Researcher: The binder covers a mostly helical face of ArsR, a DNA-binding transcriptional repressor from Methanosarcinaceae, where basic side chains flank a patch of nonpolar residues and histidines.

The target sequence, possibly one domain of the protein, is MQCCPKDPEIKLTWEQKLQAEKEISSEEIERICKNLRVLANPTRLRIAYLLSKRDYCVCELVYKLEEKQNLISHHLAVMKQSGIVDSYNHSIWKYYRLNQNVNSILENLKGN

The starting binder is GSQEEDLEEIRNMHNYTLELIDEKAGGDPALRRRVEELMAEVERDPSLAAEVVEALDAIFYLVN

How do they fit together?

Modeller: Every structure and outcome here is a computer prediction, not a measurement. The binder lays helices 1 and 3 against the target's helical stretch from N70 to Q81. It also reaches the target's R44 in a helix, N41 in a loop and K94 in a strand. Each mutant is compared with the parent sequence, meaning the best binder so far.

Researcher: What does D57W do? In binder helix 3, D57 forms a salt bridge with the target's R44, hydrogen bonds to H74 and rests against V78.

Modeller: The modelled interface deteriorates, and the mutant has no reliable placement on the target. Tryptophan is bulky and uncharged, so it probably fits poorly where a small carboxylate links an arginine and a histidine.

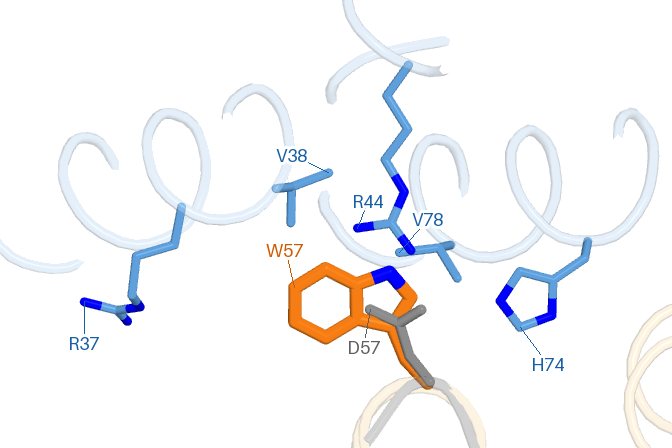
D57W laid onto the parent's pose near target R37, R44, H74 and V78, with the old side chain gray, the new one orange and target residues blue. These views use one predicted model apiece and draw its polar contacts as dashes; only those that persist from model to model count as bonds in the text.

Researcher: And A50S+D57P? Besides changing the aspartate, it alters A50 in helix 3, which only grazes the target's Q81.

Modeller: The pair is predicted to be deleterious, with no dependable binding mode. Proline cannot form the salt bridge and tends to disrupt helices, making it the likelier cause, though the serine's effect is not separated out.

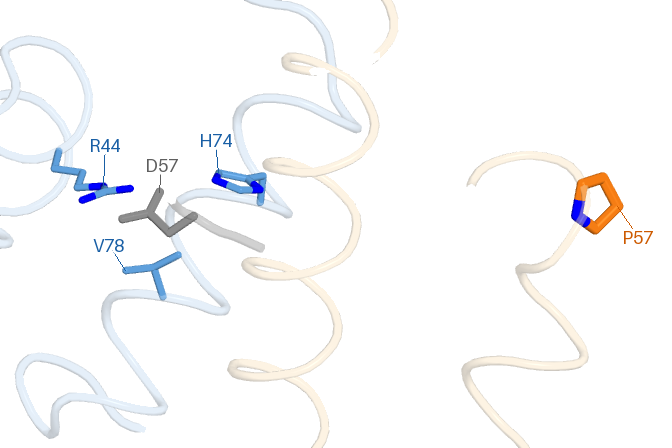
D57P laid onto the parent's pose, with target R44, H74 and V78.

Researcher: What about L62E, near the end of helix 3? The leucine has no lasting contact with the target.

Modeller: The modelled interface improves greatly, and this mutant becomes the parent sequence. The glutamate makes no lasting contact either, so contacts don't explain the gain. Removing a hydrophobic side chain away from the interface may favor the intended fold or docking arrangement, but that is a guess.

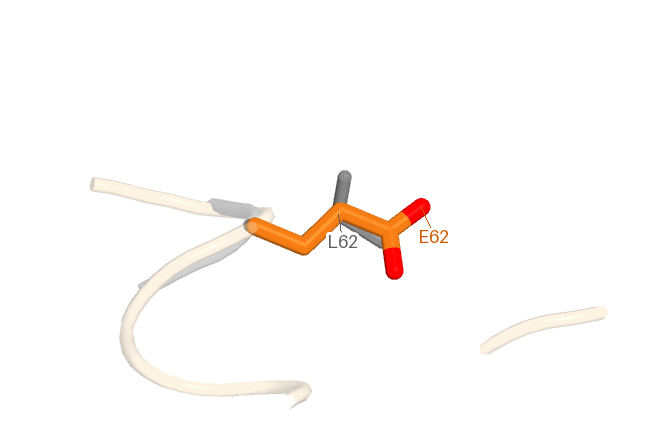
L62E, with no target residue close enough to draw.

Researcher: In helix 1, the parent's E19 just brushes the target's N70. How does E19Q fare?

Modeller: It is predicted to be neutral, so E19 stays. Glutamine brushes N70 in the same way, which suggests that the charge matters little at this edge.

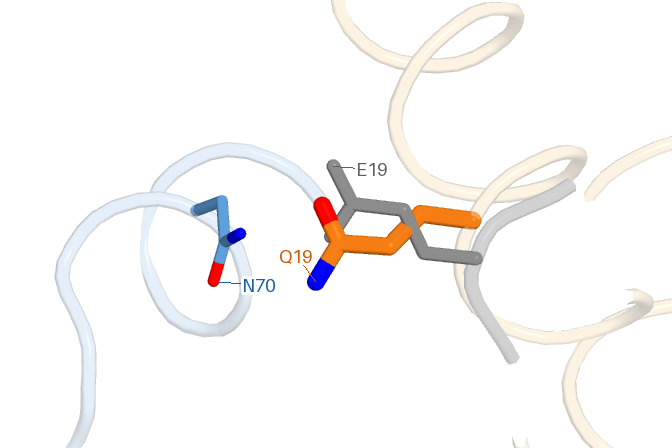
E19Q beside target N70.

Researcher: E9Q+Y16T changes helix 1 in two places. E9 lies against the target's K80 and forms salt bridges with K80 and K94, while Y16 packs against N70, L71 and H74.

Modeller: Here the modelled interface deteriorates sharply. Q9 touches the target's A77 and hydrogen bonds to Y96, but the salt bridges are gone. T16 reaches only N70. Losing the charge pairing and losing the broad aromatic surface could both hurt, and their shares are unknown.

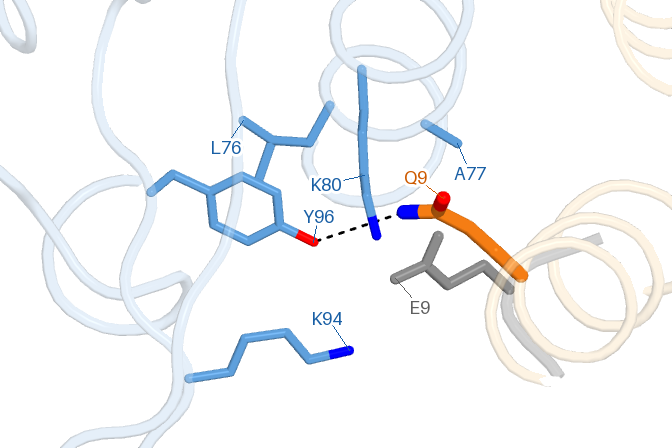
E9Q among target L76, A77, K80, K94 and Y96.

Researcher: What happens with D6L+Y61F? D6 in helix 1 makes a salt bridge with the target's K80, and Y61 in helix 3 hydrogen bonds to N41.

Modeller: That combination is predicted to be deleterious. L6 only skims the target's Q81, while F61 leans on N41 and R44 without a hydroxyl for hydrogen bonding. The binder's A50 gains packing with Q81, but its M13 loses packing with H74. The new nonpolar contacts apparently don't repay what is lost, though neither mutation can be blamed individually.

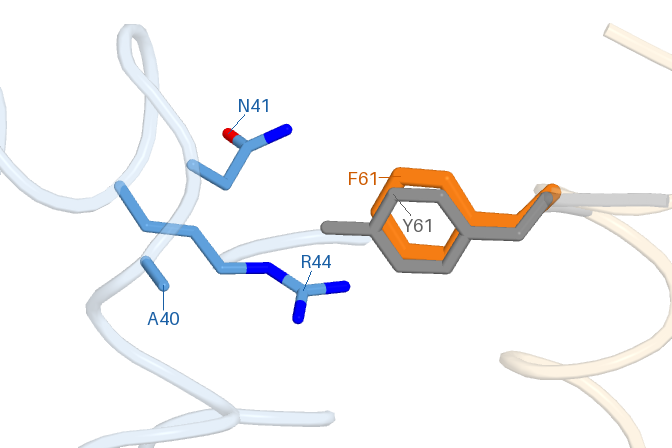
Y61F beside target A40, N41 and R44.

Researcher: Consider A50V+D57N, replacing the alanine that grazes the target's Q81 and the aspartate that meets R44, H74 and V78.

Modeller: The modelled interface deteriorates severely, leaving no trustworthy pose. Asparagine has nearly the shape of aspartate but no charge, which points to a need for the salt bridge with R44. The larger valine could also contribute.

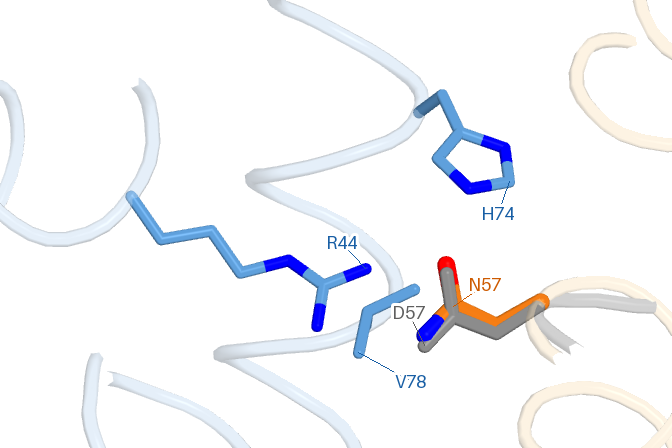
D57N laid onto the parent's pose, with target R44, H74 and V78.

Researcher: How about D6Y+D57Q? These aspartates pair with the target's K80 and R44, respectively.

Modeller: This mutant is predicted to be strongly deleterious, and its position on the target is uncertain. Neither tyrosine nor glutamine can make a salt bridge, so both binder helices probably lose a charged attachment at once.

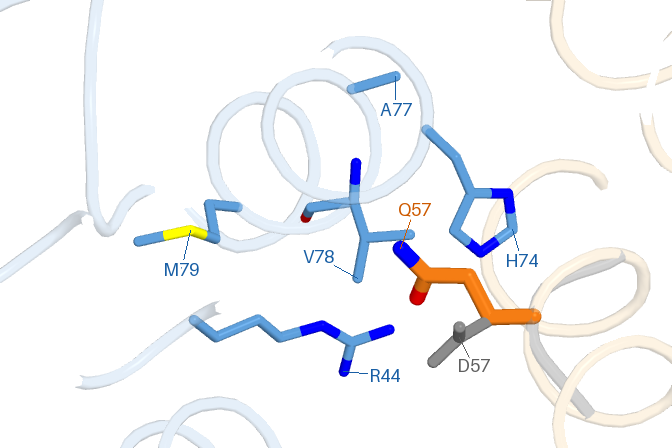
D57Q laid onto the parent's pose, with target R44, H74, A77, V78 and M79.

Researcher: F60 in helix 3 sits against the target's L71, H74 and H75. What is the prediction for F60M?

Modeller: With methionine, the modelled interface deteriorates. M60 keeps contact only with H74. It is still hydrophobic, but a thin, flexible chain seems unable to cover the patch as a flat ring does.

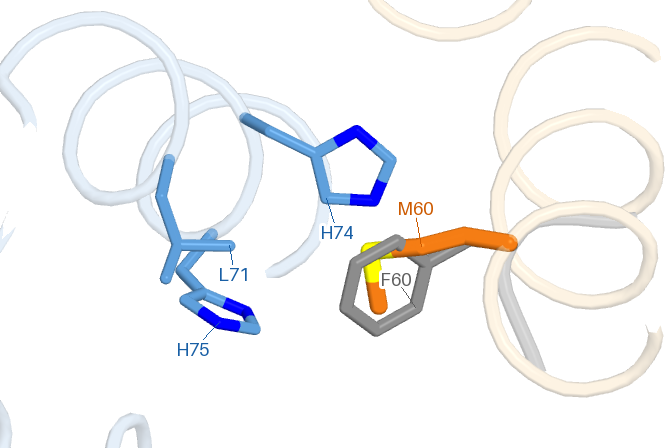
F60M beside target L71, H74 and H75.

Researcher: And E9W+D57W? E9 pairs with the target's K80 and K94, and D57 with R44.

Modeller: A strongly deleterious effect is predicted, and no convincing complex emerges. D57W was already unfavorable alone in the starting binder. W9 probably compounds the problem by putting a large neutral ring where an acid met lysines.

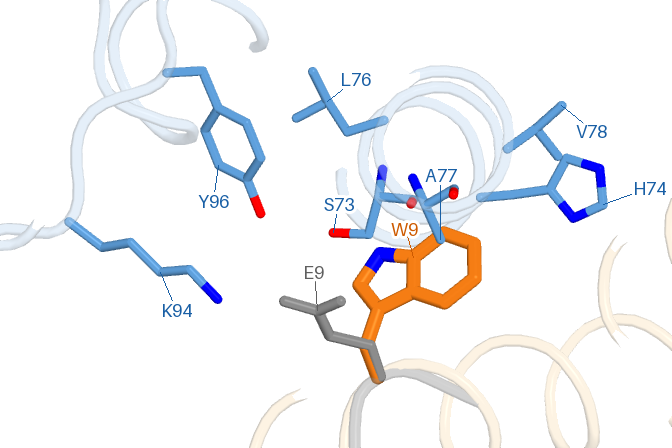
E9W laid onto the parent's pose, with target S73, H74, L76, A77, V78, K94 and Y96.

Researcher: What about E9D+T17S, both in helix 1? E9 has those salt bridges to the target's K80 and K94, while T17 has no persistent target contact.

Modeller: The pair is predicted to be beneficial and is carried forward, alongside L62E, in the new parent sequence. D9 keeps the K80 salt bridge and packs against A77, although it no longer pairs with K94. S17 remains out of steady contact. Elsewhere, the binder's E19 gains a hydrogen bond to N70 and its A50 packs against Q81, while its E5 loses a salt bridge to K94. A shorter acid may let the helix settle more snugly, but the serine could share the credit.

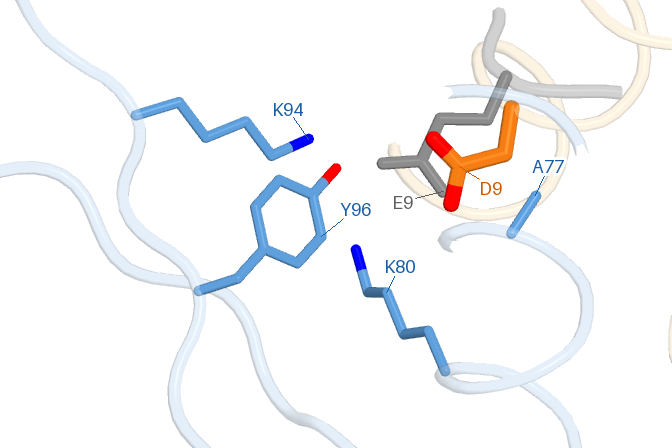
E9D among target A77, K80, K94 and Y96.

Researcher: How does F60A compare, replacing the ring that covers the target's L71, H74 and H75?

Modeller: It is predicted to be deleterious. A60 scarcely reaches H74, and the neighboring binder residue Y61 loses its hydrogen bond to N41. Together with the methionine result, this suggests that the ring both fills the patch and steadies the end of helix 3.

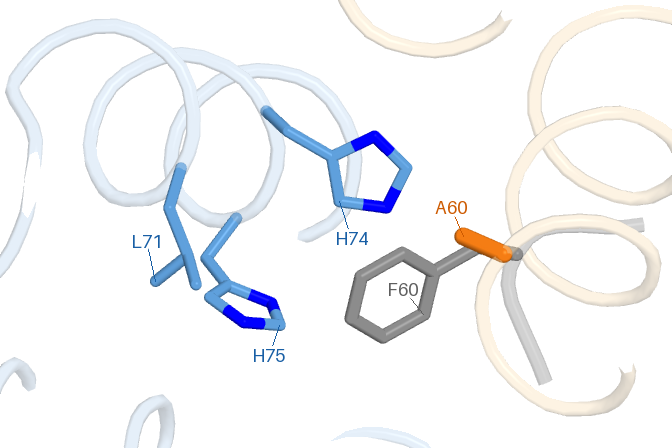
F60A beside target L71, H74 and H75.

Researcher: A49 in helix 3 makes only glancing contact with the target's Q81. What does A49K do?

Modeller: The modelled interface is essentially unchanged, and the parent sequence stands. K49 touches Q81 just as lightly, and the binder's D6 picks up a salt bridge to K80 without evident benefit. A long side chain here can probably point into solvent.

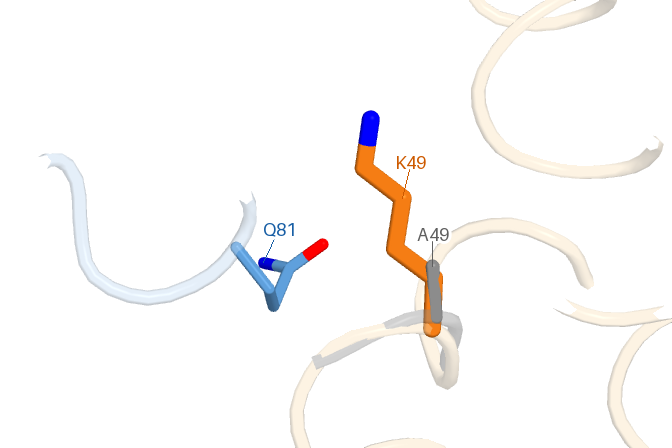
A49K beside target Q81.

Researcher: Take N15D+E62A. Neither N15 in helix 1 nor E62 in helix 3 holds a contact with the target.

Modeller: The predicted effect is neutral, so neither mutation is kept. D15 and A62 also lack stable contacts. This hints that the earlier gain at position 62 came from losing leucine more than from adding charge, although D15 might be compensating for the lost acid.

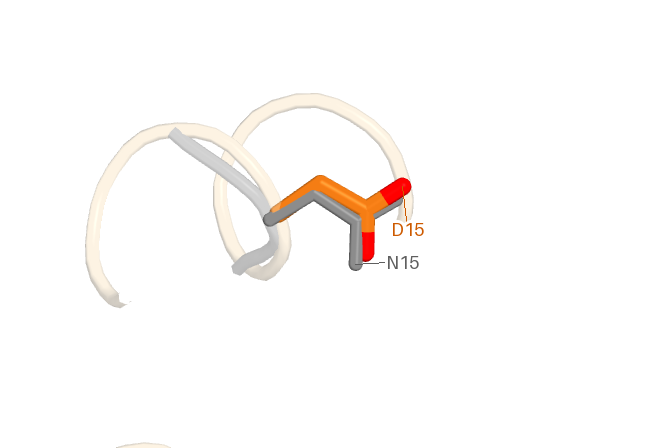
N15D, with no target residue close enough to draw.

Researcher: And A49T, at the alanine that skims the target's Q81?

Modeller: It makes no appreciable difference to the modelled interface, and alanine is retained. T49 still only skims Q81, while the binder's E54 gains a salt bridge to the target's K34. Position 49 seems too peripheral to discriminate among these side chains.

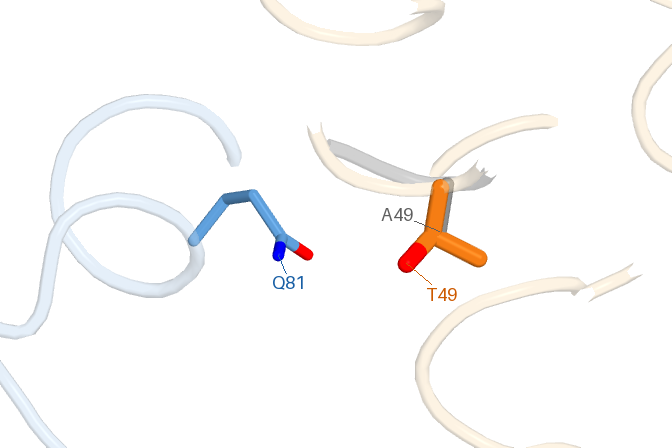
A49T beside target Q81.

Researcher: M13 in helix 1 nestles against the target's H74 and A77. What comes of M13R?

Modeller: The modelled interface deteriorates drastically, and the binder has no well-defined pose. Arginine likely forces a charge into a spot suited to nonpolar packing, on a target face that already carries positive charges.

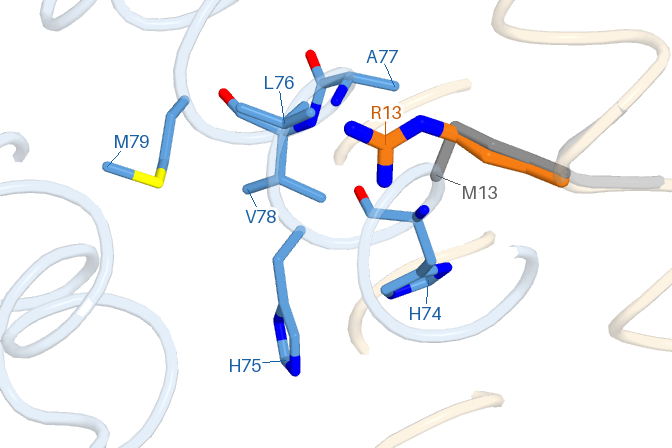
M13R laid onto the parent's pose, with target H74, H75, L76, A77, V78 and M79.

Researcher: Which design is best overall?

Modeller: It is the starting binder with E9D+T17S+L62E. Its modelled interface is greatly improved over the start and is predicted with confidence.

Its sequence is GSQEEDLEDIRNMHNYSLELIDEKAGGDPALRRRVEELMAEVERDPSLAAEVVEALDAIFYEVN

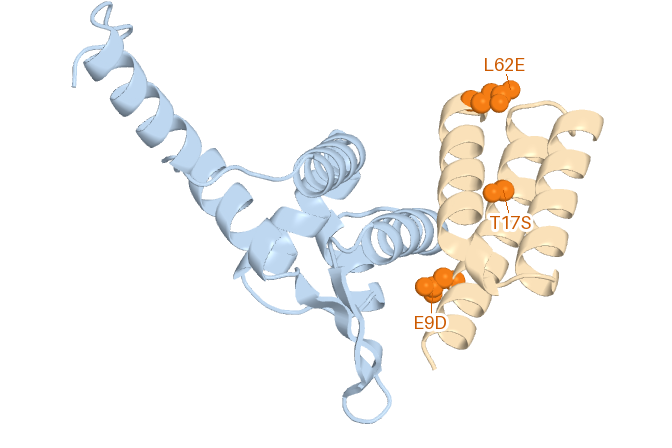
The whole final complex, with the target pale blue, the binder pale orange and side chains that differ from the start as orange spheres.

Researcher: What does this target want from a binder?

Modeller: The predictions favor a packed center flanked by acids. In the center, they favor methionine at binder position 13 against the target's H74 and A77, and phenylalanine at 60 against L71, H74 and H75. The binder's Y16 adds packing against N70, L71 and H74, though it is never changed alone. Its V53, never varied, covers V78 and Q81.

On one flank, the predictions favor aspartate at binder position 57, meeting the target's R44 and H74. On the other they favor an acid at 9, perhaps best the shorter aspartate, which joins the binder's E5 in pairing with K80. At the edges, the binder's Y61 and E19 hydrogen bond to the target's N41 and N70, although glutamine at 19 and lysine or threonine at 49 appear tolerated.

The predictions argue against giving up the acids at binder positions 9 and 57, placing arginine at 13, or trading the ring at 60 for methionine or alanine. They also disfavor leucine at 62, even though that position makes no steady contact with the target.